# Designing a minibinder for a RapZ-like domain

The target is a RapZ-like N-terminal domain-containing protein from Gammaproteobacteria.

Target sequence: MKLTIISGRSGSGKSTVLHILEDRGYYCIDNLPASLLHSLANRVFTDETTIPNVAVSIDARNISADLEQVPNILNDLKEKKLPIEIIFLDANSQTLLKRFSESRRKHPLSDENIGLKEAIDKESELLNPFR

Starting binder sequence: QIYIFIYPINGVTEESTKETYSLIYDIVERFIEEEEEEEEEDDEYASYIVRLFPEYYSNFGGDGGGNVLLFFVTIERN

Predicted structure:
């Protein structure tokens, strides 16, 4: 049993990876609040006989303060020798811009003051803890 | 160009490594299929370059006694 953490910039294919893992029998949670990661890990690794492999996505849809705690949470899990895996998905900014131009989805960091290209670039800095 | 970074931390075995390779191939295949489906009539034939770099060292985590296995994958339309 392992815990797989999927992160990456918006438009990089996180949902595709989640679907592949779900087809492989993983229990998948999309858009997990990072503040809940430690509690989830403790529950999963304590209840070993009934829980399949778990995959969660954690990305820029999170609150920035929660994402800042991710390195500490990951280090604690690593020190406990818990079997964790990180999958980080990315693409160059031009590829992401093209994908958003072809889709109807709003970028989680864009708004009336932040354009799509700027949002894509800021997302790289926000998700640095997962790289 | 699409990048996939996979960091198997703790519990790395020969069997888990084979499972990771299998997952990588599934991901690559699915991404290529999705690119072809999103391309309308002018995608009659597309080729892709896929590179896989398995390494036992990563700057992630800074664990002085241990390294994590890193799979770095790039997918690029030719």
């Amino acid at each position: 049993m392992k815990l797989t953490i999927i992160s990456g910039r918006s438009g990089s294919g996180k949902s595709t990876v989640l679907h592949i893992l779900e087809d492989r029998g993983y229990y998948c949670i999309d858009n997990l609040p990072a503040s809940l990661l430690h509690s989830l890990a403790n529950r999963v690794f304590t209840d070993e006989t009934t829980i399949p492999n778990v995959a969660v996505s954690i990305d820029a849809r999170n609150i920035s303060a929660d994402l800042e705690q991710v390195p500490n949470i990951l280090n604690d899990l690593k020190e406990k020798k818990l079997p964790i895996e990180i999958i980080f998905l990315d693409a160059n900014s031009q590829t992401l811009l093209k994908r958003f131009s072809e889709s109807r989805r709003k970028h989680p960091l864009s708004d009336e003051n932040i354009g799509l290209k700027e949002a894509i670039d800021k997302e790289s800095e926000l998700l640095n803890p997962f790289r | 160009q699409i990048y996939i970074f996979i960091y198997p931390i703790n519990g790395v075995t020969e069997e888990s490594t084979k499972e990771t390779y299998s997952l990588i191939y599934d991901i690559v295949e699915r991404f290529i299929e999705e690119e072809e489906e999103e391309e309308e009539e002018d995608d009659e034939y597309a080729s892709y370059i896929v590179r896989l770099f398995p390494e036992y060292y990563s700057n992630f985590g800074g664990d002085g006694g241990g390294n994590v296995l890193l799979f770095f994958v790039t997918i690029e339309r030719n």

Every structure and binding effect we discuss comes from computation, and none has been measured.

## Trial 1: F5Y, I9Y

Our template, meaning the best design so far, is initially the starting binder. We make two substitutions in its first strand. F5 lies against the target's F88 and I9 against its K78, I84 and I86, with backbone hydrogen bonds to F88 and I84 respectively.

The prediction is improved binding, so the pair becomes the template. The tyrosines keep the same partners. Larger side chains may cover this surface better, but the contacts don't explain the gain.

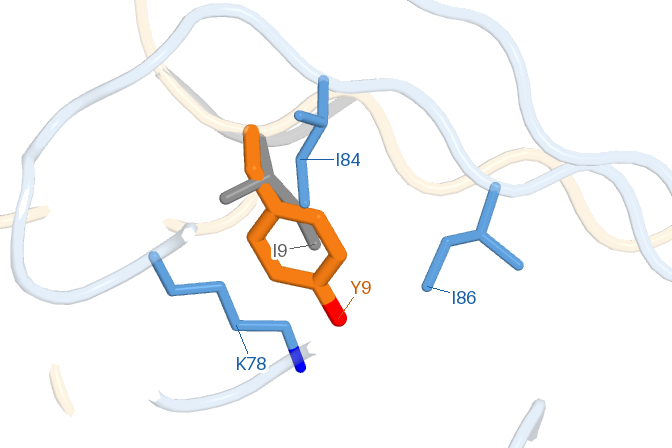
I9Y beside target K78, I84 and I86, with the old side chain gray, the new one orange and target residues blue. Each close-up shows one of several predicted models, with close polar atoms joined by dashes; the discussion ignores those that don't recur across predictions.

## Trial 2: I2M, Y7W, P8Q, G64D

In the same strand, Y7 rests on target I86 and R131, while I2 and P8 only graze the target. G64, in a loop, has no steady partner.

These substitutions are predicted to improve binding, and we keep all four. Q8 now hydrogen-bonds to target E85. W7 keeps the backbone bond to I86, though its ring leaves that residue, and both W7 and the binder's Y5 touch R131. M2 and D64 add little contact. Proline lacks a backbone NH and fits strands poorly, so its replacement may help, but we can't apportion the credit.

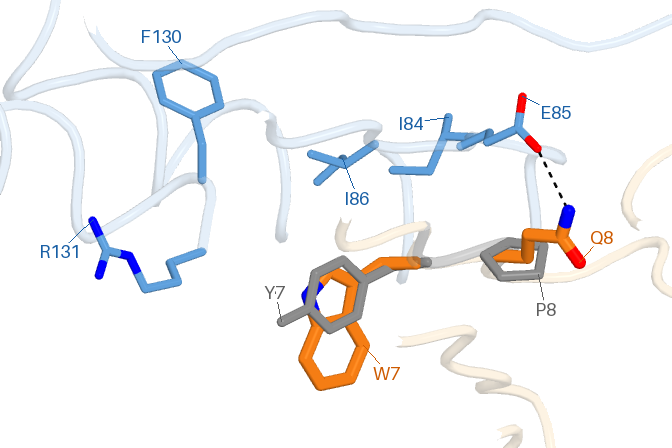
Y7W and P8Q with target I84, E85, I86, F130 and R131.

## Trial 3: Q1T, T20N, S22E, F31Y

Q1 makes a backbone bond to target N92. On the binder's helix, T20 brushes target E85, S22 hydrogen-bonds to R24, and F31 sits against G13, T16 and L89.

This form is predicted to grip less tightly, so the template stays. T1 keeps its bond. N20 bonds to E85, but the binder's Q8 stops doing so. E22 retains only its backbone bond to R24, and Y31 loses the phenylalanine's partners. Binder I27 also leaves target I20, so the cost may be spread along the helix.

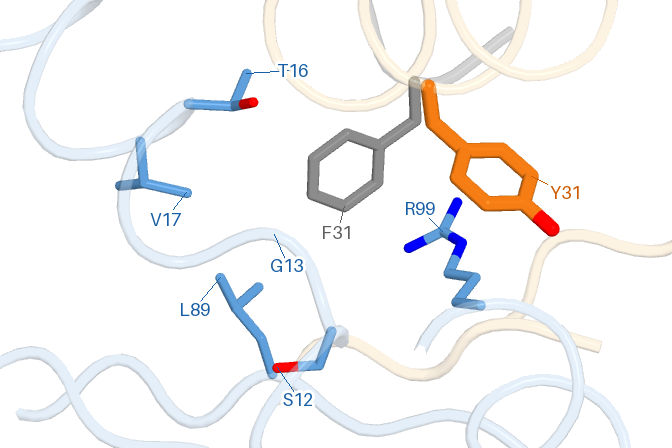
F31Y near target G13, T16, V17, L89 and R99.

## Trial 4: F31L, D42E

Let's return to F31, against target G13, T16 and L89, and also change D42, a loop residue with no lasting contact.

The variant is expected to bind about as strongly as the template, which we retain. L31 touches only T16, and E42 stays unengaged. The ring's extra reach therefore seems dispensable, and losing it is unlikely to explain trial 3 by itself.

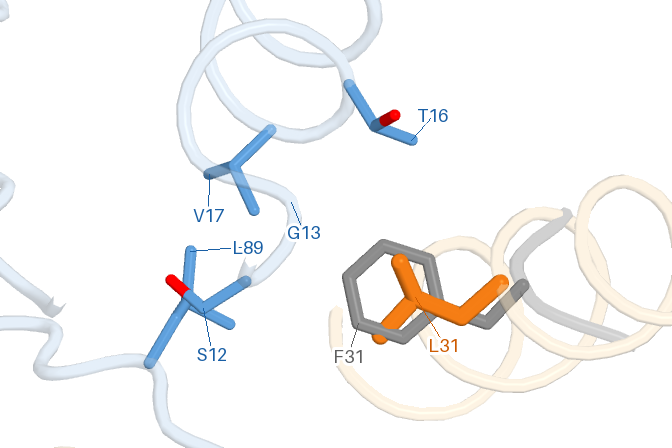
F31L near target S12, G13, T16, V17 and L89.

## Trial 5: Y3G, I6S, N10H, E39P

Y3 pairs its backbone with target D90 and covers D90 and A91. I6 leans on E85 and I87, N10 meets K81 and L82, and E39 forms a salt bridge with K98.

In predicted binding, these substitutions make the binder far inferior to the template, and we discard them. The modelled binder sits differently, with none of the four new residues in steady contact. Glycine and serine remove nonpolar surface, and glycine makes a strand more flexible, which could undo the pairing with the target.

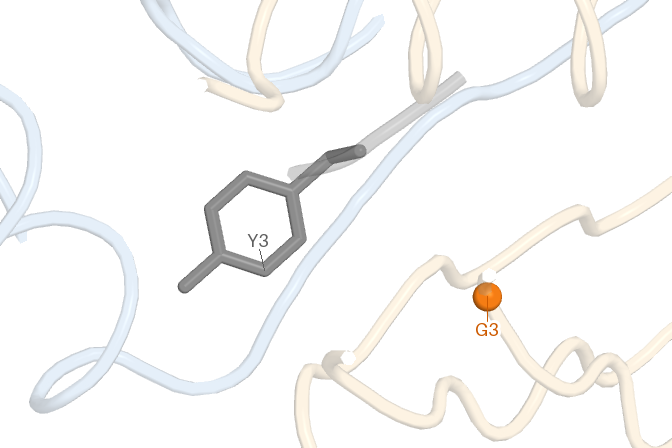
Y3G, with the old binder laid onto the new pose and no target residue close enough to draw.

## Trial 6: I6F, Q8R, L23F, E34R

On the strand, I6 touches target E85 and I87, and Q8 bonds to E85. On the helix, L23 meets target L21 and R24, and E34 bonds to T16.

The predicted verdict is unchanged binding, and the template stands. F6 keeps its partners, and F23 also reaches target I20 and I87. R8 forms a salt bridge with E85 but approaches the target's positive K2, while R34 gives up T16 and nears R99. Added contact and charge repulsion may cancel.

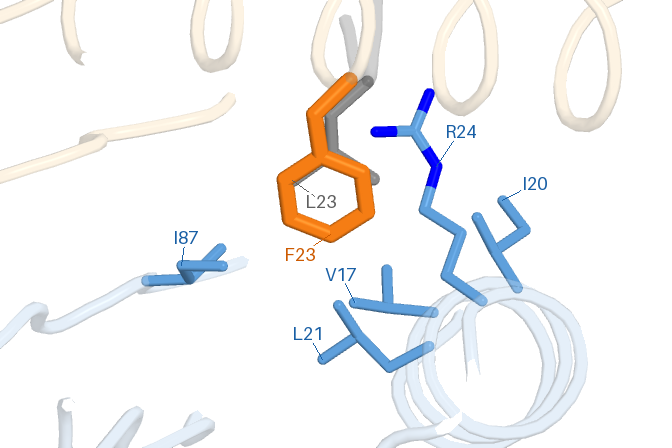
L23F among target V17, I20, L21, R24 and I87.

## Trial 7: T17I, F31L, E36K, V68A

Of these binder residues, only F31 steadily touches the target, at G13, T16 and L89. T17 and E36 belong to the helix, and V68 to the third strand.

The combination is predicted to improve binding and becomes our template. L31 again touches only T16, and the other three remain unengaged. The binder's W7 now hydrogen-bonds to the backbone of target R131 instead of resting against it. Since F31L with D42E made little predicted difference, an indirect effect of the others on the fold is plausible, but the contacts don't settle it.

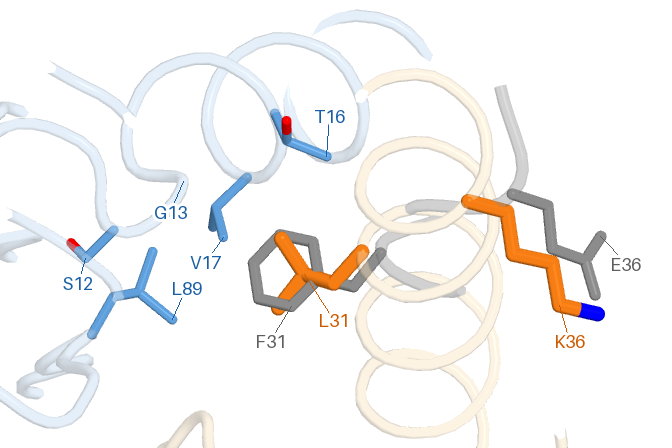
F31L and E36K, with target S12, G13, T16, V17 and L89.

## Trial 8: Q1W, I6W, N10E, E39Y

Q1 bonds to target N92, and I6 lies on E85 and I87. N10 touches K81 and bonds to the backbone of L82, while E39 pairs with K98.

This form is predicted to hold the target less tightly, so we leave it behind. W1 keeps its backbone bond, W6 adds a hydrogen bond to E85, and Y39 exchanges the salt bridge for a hydrogen bond. E10, lacking asparagine's side-chain donor, loses the L82 bond. The binder's W7 also loses its R131 bond, so the bulkier residues may disturb the fit nearby.

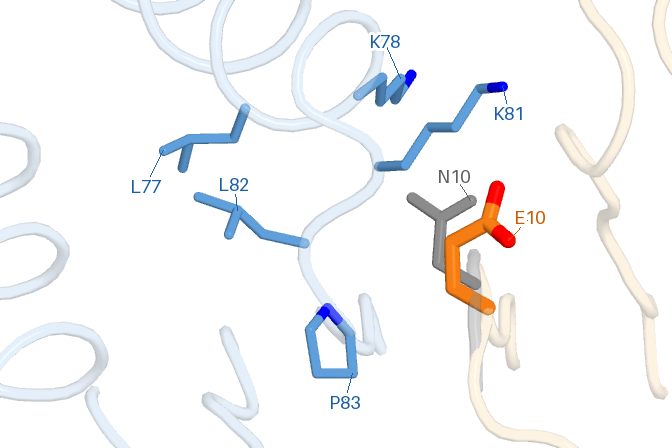
N10E beside target K78, K81, L82 and P83.

## Trial 9: D26E, I27M, R30F, E39I

Three helix residues share target I20. D26 also forms a salt bridge with R24, I27 touches V17, and R30 touches T16. In the following loop, E39 pairs with target K98.

We expect this variant to bind about as strongly as the template, which stays. E26 and F30 keep their partners, M27 keeps only V17, and I39 disengages. Position 30 seems to supply mainly nonpolar surface, and the K98 bridge looks expendable.

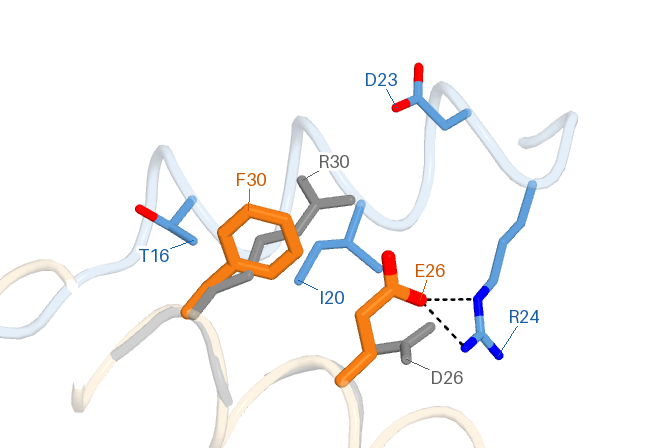
R30F and D26E with target T16, I20, D23 and R24.

## Trial 10: M2I, W7Y, Q8L, Y9I

Back on the strand, M2 makes only glancing contact. W7 bonds to target I86 and R131, Q8 bonds to E85, and Y9 covers K78 and I84.

The substitutions are expected to leave the binder inferior to the template, and we drop them. The backbone pairing survives, I2 stays peripheral, and I9 keeps the tyrosine's partners. However, Y7 touches R131 without bonding to it, and L8 cannot offer E85 a side-chain hydrogen bond. Those polar losses may matter, as may the smaller residue at 9.

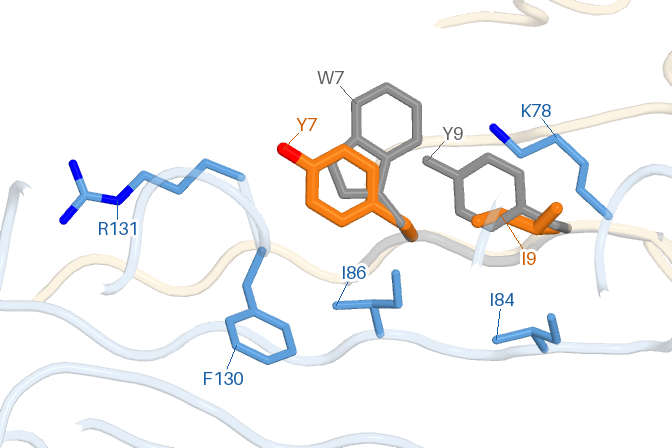
Y9I and W7Y with target K78, I84, I86, F130 and R131.

## Trial 11: E38A, D42E

E38, late in the helix, forms a salt bridge with target R99. D42 has no steady partner.

The call here is no predicted change in binding, so we keep the template. Neither new residue engages the target. The bridge apparently contributes little, as is common when water competes for exposed charges.

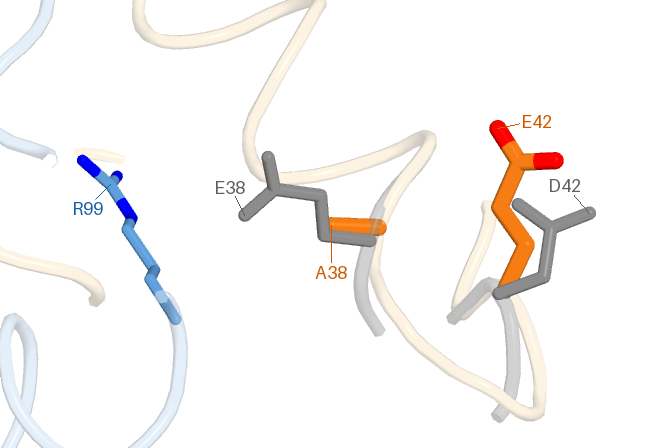
E38A and D42E, with target R99.

## Trial 12: E34W, E39D, F60Q, G65E

E34 hydrogen-bonds to target T16, and E39 pairs with K98. In the binder's loops, F60 has no lasting contact and G65 skims target K81.

This set makes no real difference to computed binding, and we don't adopt it. W34 leaves T16 for target G11, S12, G13 and R99. The shorter D39 loses the bridge, while Q60 and E65 contribute little contact. The tryptophan's new surface may simply offset the losses.

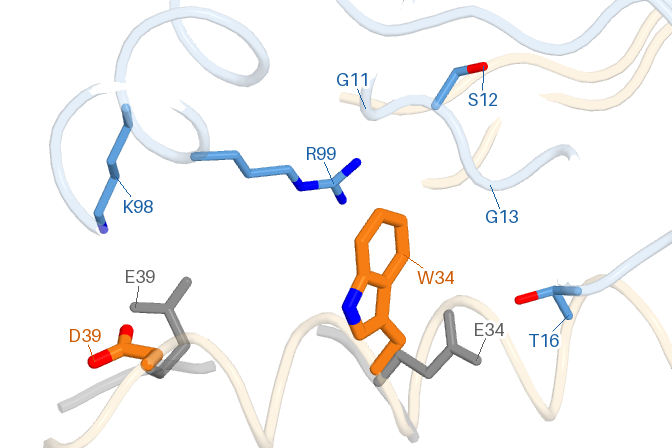
E34W and E39D with target G11, S12, G13, T16, K98 and R99.

## Trial 13: Y3R, I6P, W7F, D26E

Y3 and W7 pair their backbones with target D90 and I86, and I6 lies on E85 and I87. D26 meets target I20 and R24.

This form is predicted to grip far less tightly, and the template remains. The binder shifts, and R3, P6 and F7 all lose steady contact. E26 keeps its partners, as in trial 9, which points toward the strand. Proline could break its regular geometry, although we haven't tested that substitution alone.

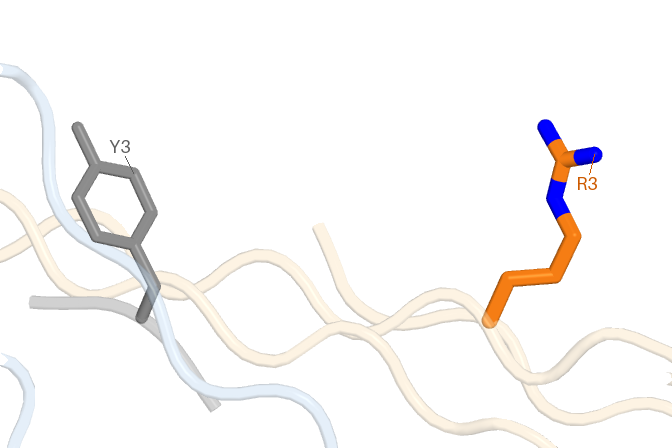
Y3R, with the old binder superimposed on the new pose and no target residue near enough to show.

## Trial 14: R30M, E34D

On the helix, R30 lies across target T16 and I20, and E34 touches and hydrogen-bonds to T16.

The variant's predicted binding roughly matches that of the template, which we keep. M30 preserves both partners and D34 preserves the bond, though binder L31 slips off T16. Again, the arginine's charge seems unnecessary, since methionine can stand in for its nonpolar stem.

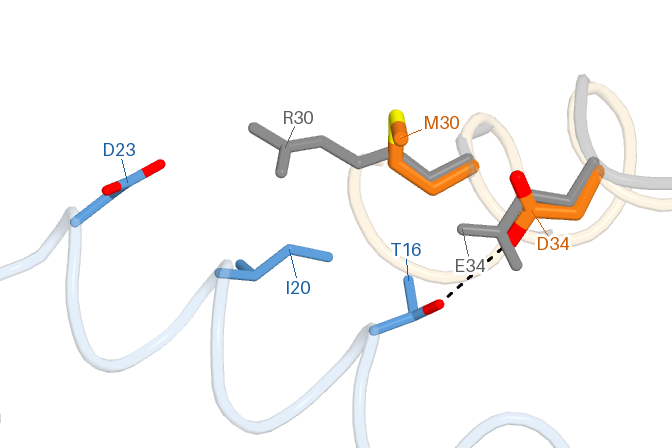
R30M and E34D beside target T16, I20 and D23.

## Trial 15: Q8E, Y9L, I27F, E34R

Q8 bonds to target E85, and Y9 covers K78 and I84. I27 sits against target V17 and I20, and E34 bonds to T16.

These changes are predicted to make the binder much poorer than the template, so we set them aside. E8 puts a negative charge beside E85, L9 loses K78, and R34 disengages. The binder shifts, with F27 leaving I20 and reaching target G13, T16 and L89. Repulsion on the strand and extra bulk on the helix are both plausible causes.

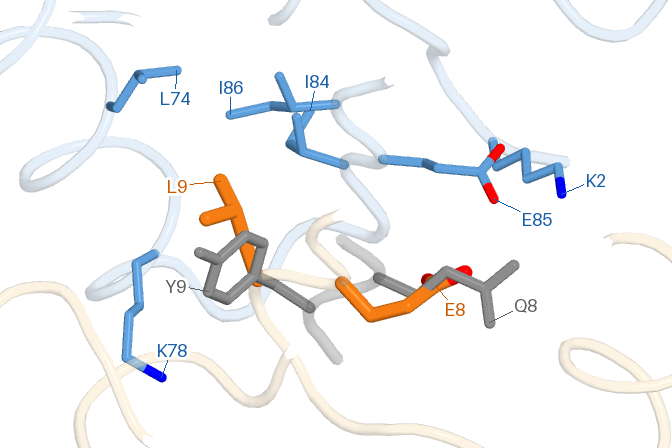
Y9L and Q8E near target K2, K78, I84, E85 and I86.

## Trial 16: Q1P, Y5F, G65D, A68V

Q1 and Y5 make backbone bonds to target N92 and F88, and Y5 also rests on F88 and R131. G65 grazes target K81, and A68 has no steady partner.

Our prediction is essentially unchanged binding, and the template stays. P1 keeps its bond, F5 keeps its partners, V68 stays unengaged, and D65 gains a salt bridge to K81. Unless the changes compensate for one another, the hydroxyl at position 5 matters little.

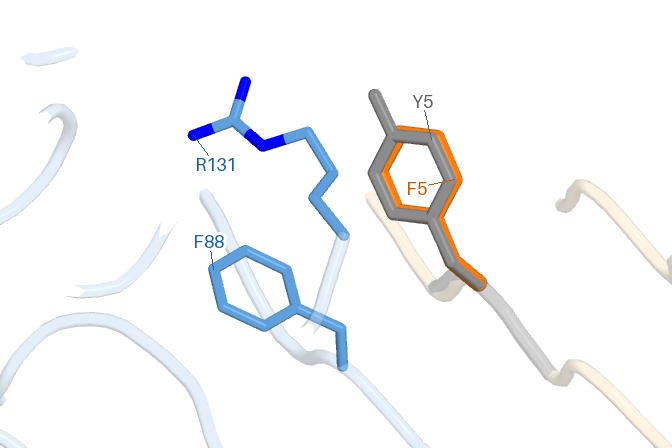
Y5F beside target F88 and R131.

## Trial 17: Y5W, Y9W, E38Y, G65D

Y5 covers target F88 and R131, and Y9 covers K78 and I84. E38 pairs with target R99, while G65 is just within reach of K81.

These substitutions leave modelled binding about where it was, so we retain the template. Both tryptophans preserve the strand pairing, and W9 adds target I86. Y38 lies against R99 and E102, but D65 forms no bridge this time. Larger rings seem to fit, with any benefit perhaps offset as binder W7 loses its R131 bond.

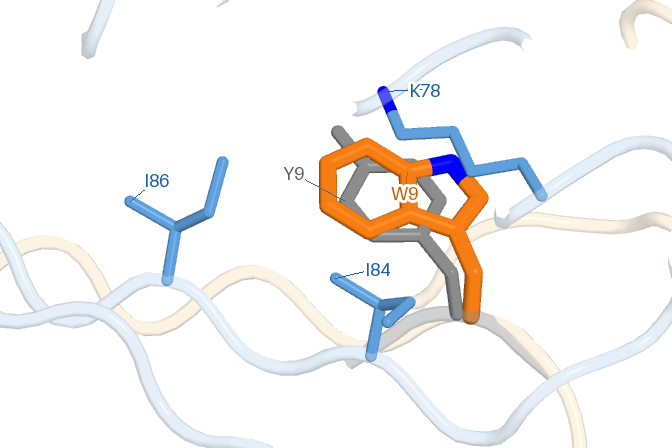
Y9W with target K78, I84 and I86.

## Trial 18: I27Q, R30Y

Both helix residues touch target I20, with I27 also against V17 and R30 against T16.

This form is predicted to grip less tightly, and we keep the template. Q27 bonds to the backbone of target G13 and touches T16, V17 and L89, while Y30 keeps only T16. Both leave I20, and the binder's W7 loses its R131 bond. A new hydrogen bond may not repay placing a polar amide in this largely nonpolar patch.

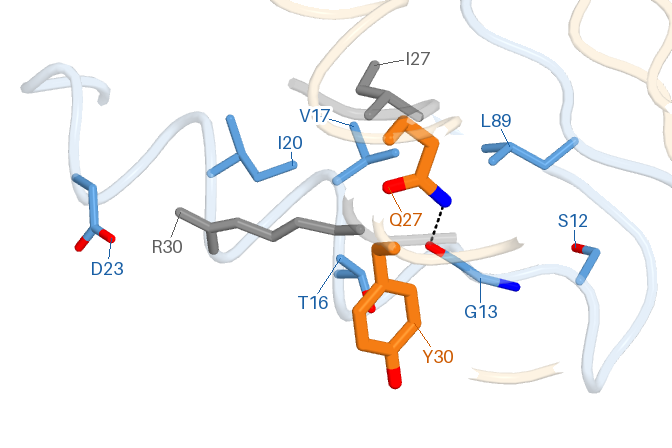
I27Q and R30Y near target G13, T16, V17, I20 and L89.

## What this target wants

The best design comes from trial 7 and carries the substitutions of trials 1, 2 and 7. It is predicted to bind far better than the starting binder, with a confidently modelled interface.

Final binder sequence: QMYIYIWQYNGVTEESIKETYSLIYDIVERLIEEEKEEEEEDDEYASYIVRLFPEYYSNFGGDDGGNALLFFVTIERN

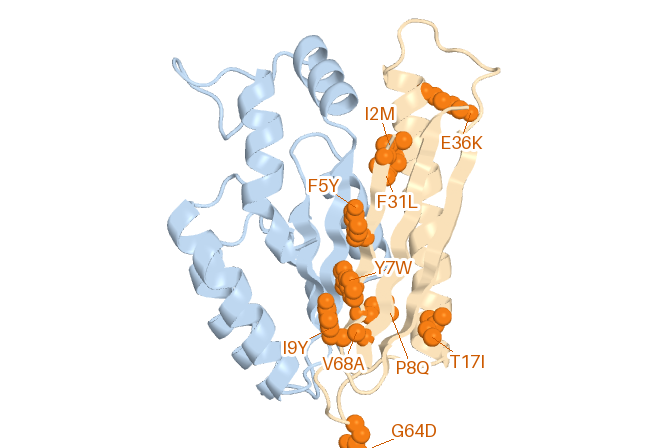
The final complex, with the target pale blue, the binder pale orange and side chains that differ from the start as orange spheres.

Above all, the predictions favor an intact strand, with binder positions 3, 5, 7 and 9 paired to target D90, F88, I86 and I84. They favor aromatic rings at those positions, I or F at 6, a hydrogen-bond donor at 8 facing target E85, and asparagine at 10 for the backbone of L82.

On the helix, they favor nonpolar side chains at 23 and 27, against target L21, V17 and I20. An acid suits 26, opposite target R24, and R, M or F serves at 30. The outlying salt bridges to target K98 and R99 appear optional.

The largest predicted losses all involve several substitutions, so the warnings are inferences: avoid glycine, serine or proline in place of the strand's large residues, an acid facing target E85, and changes at 27 that reposition the helix.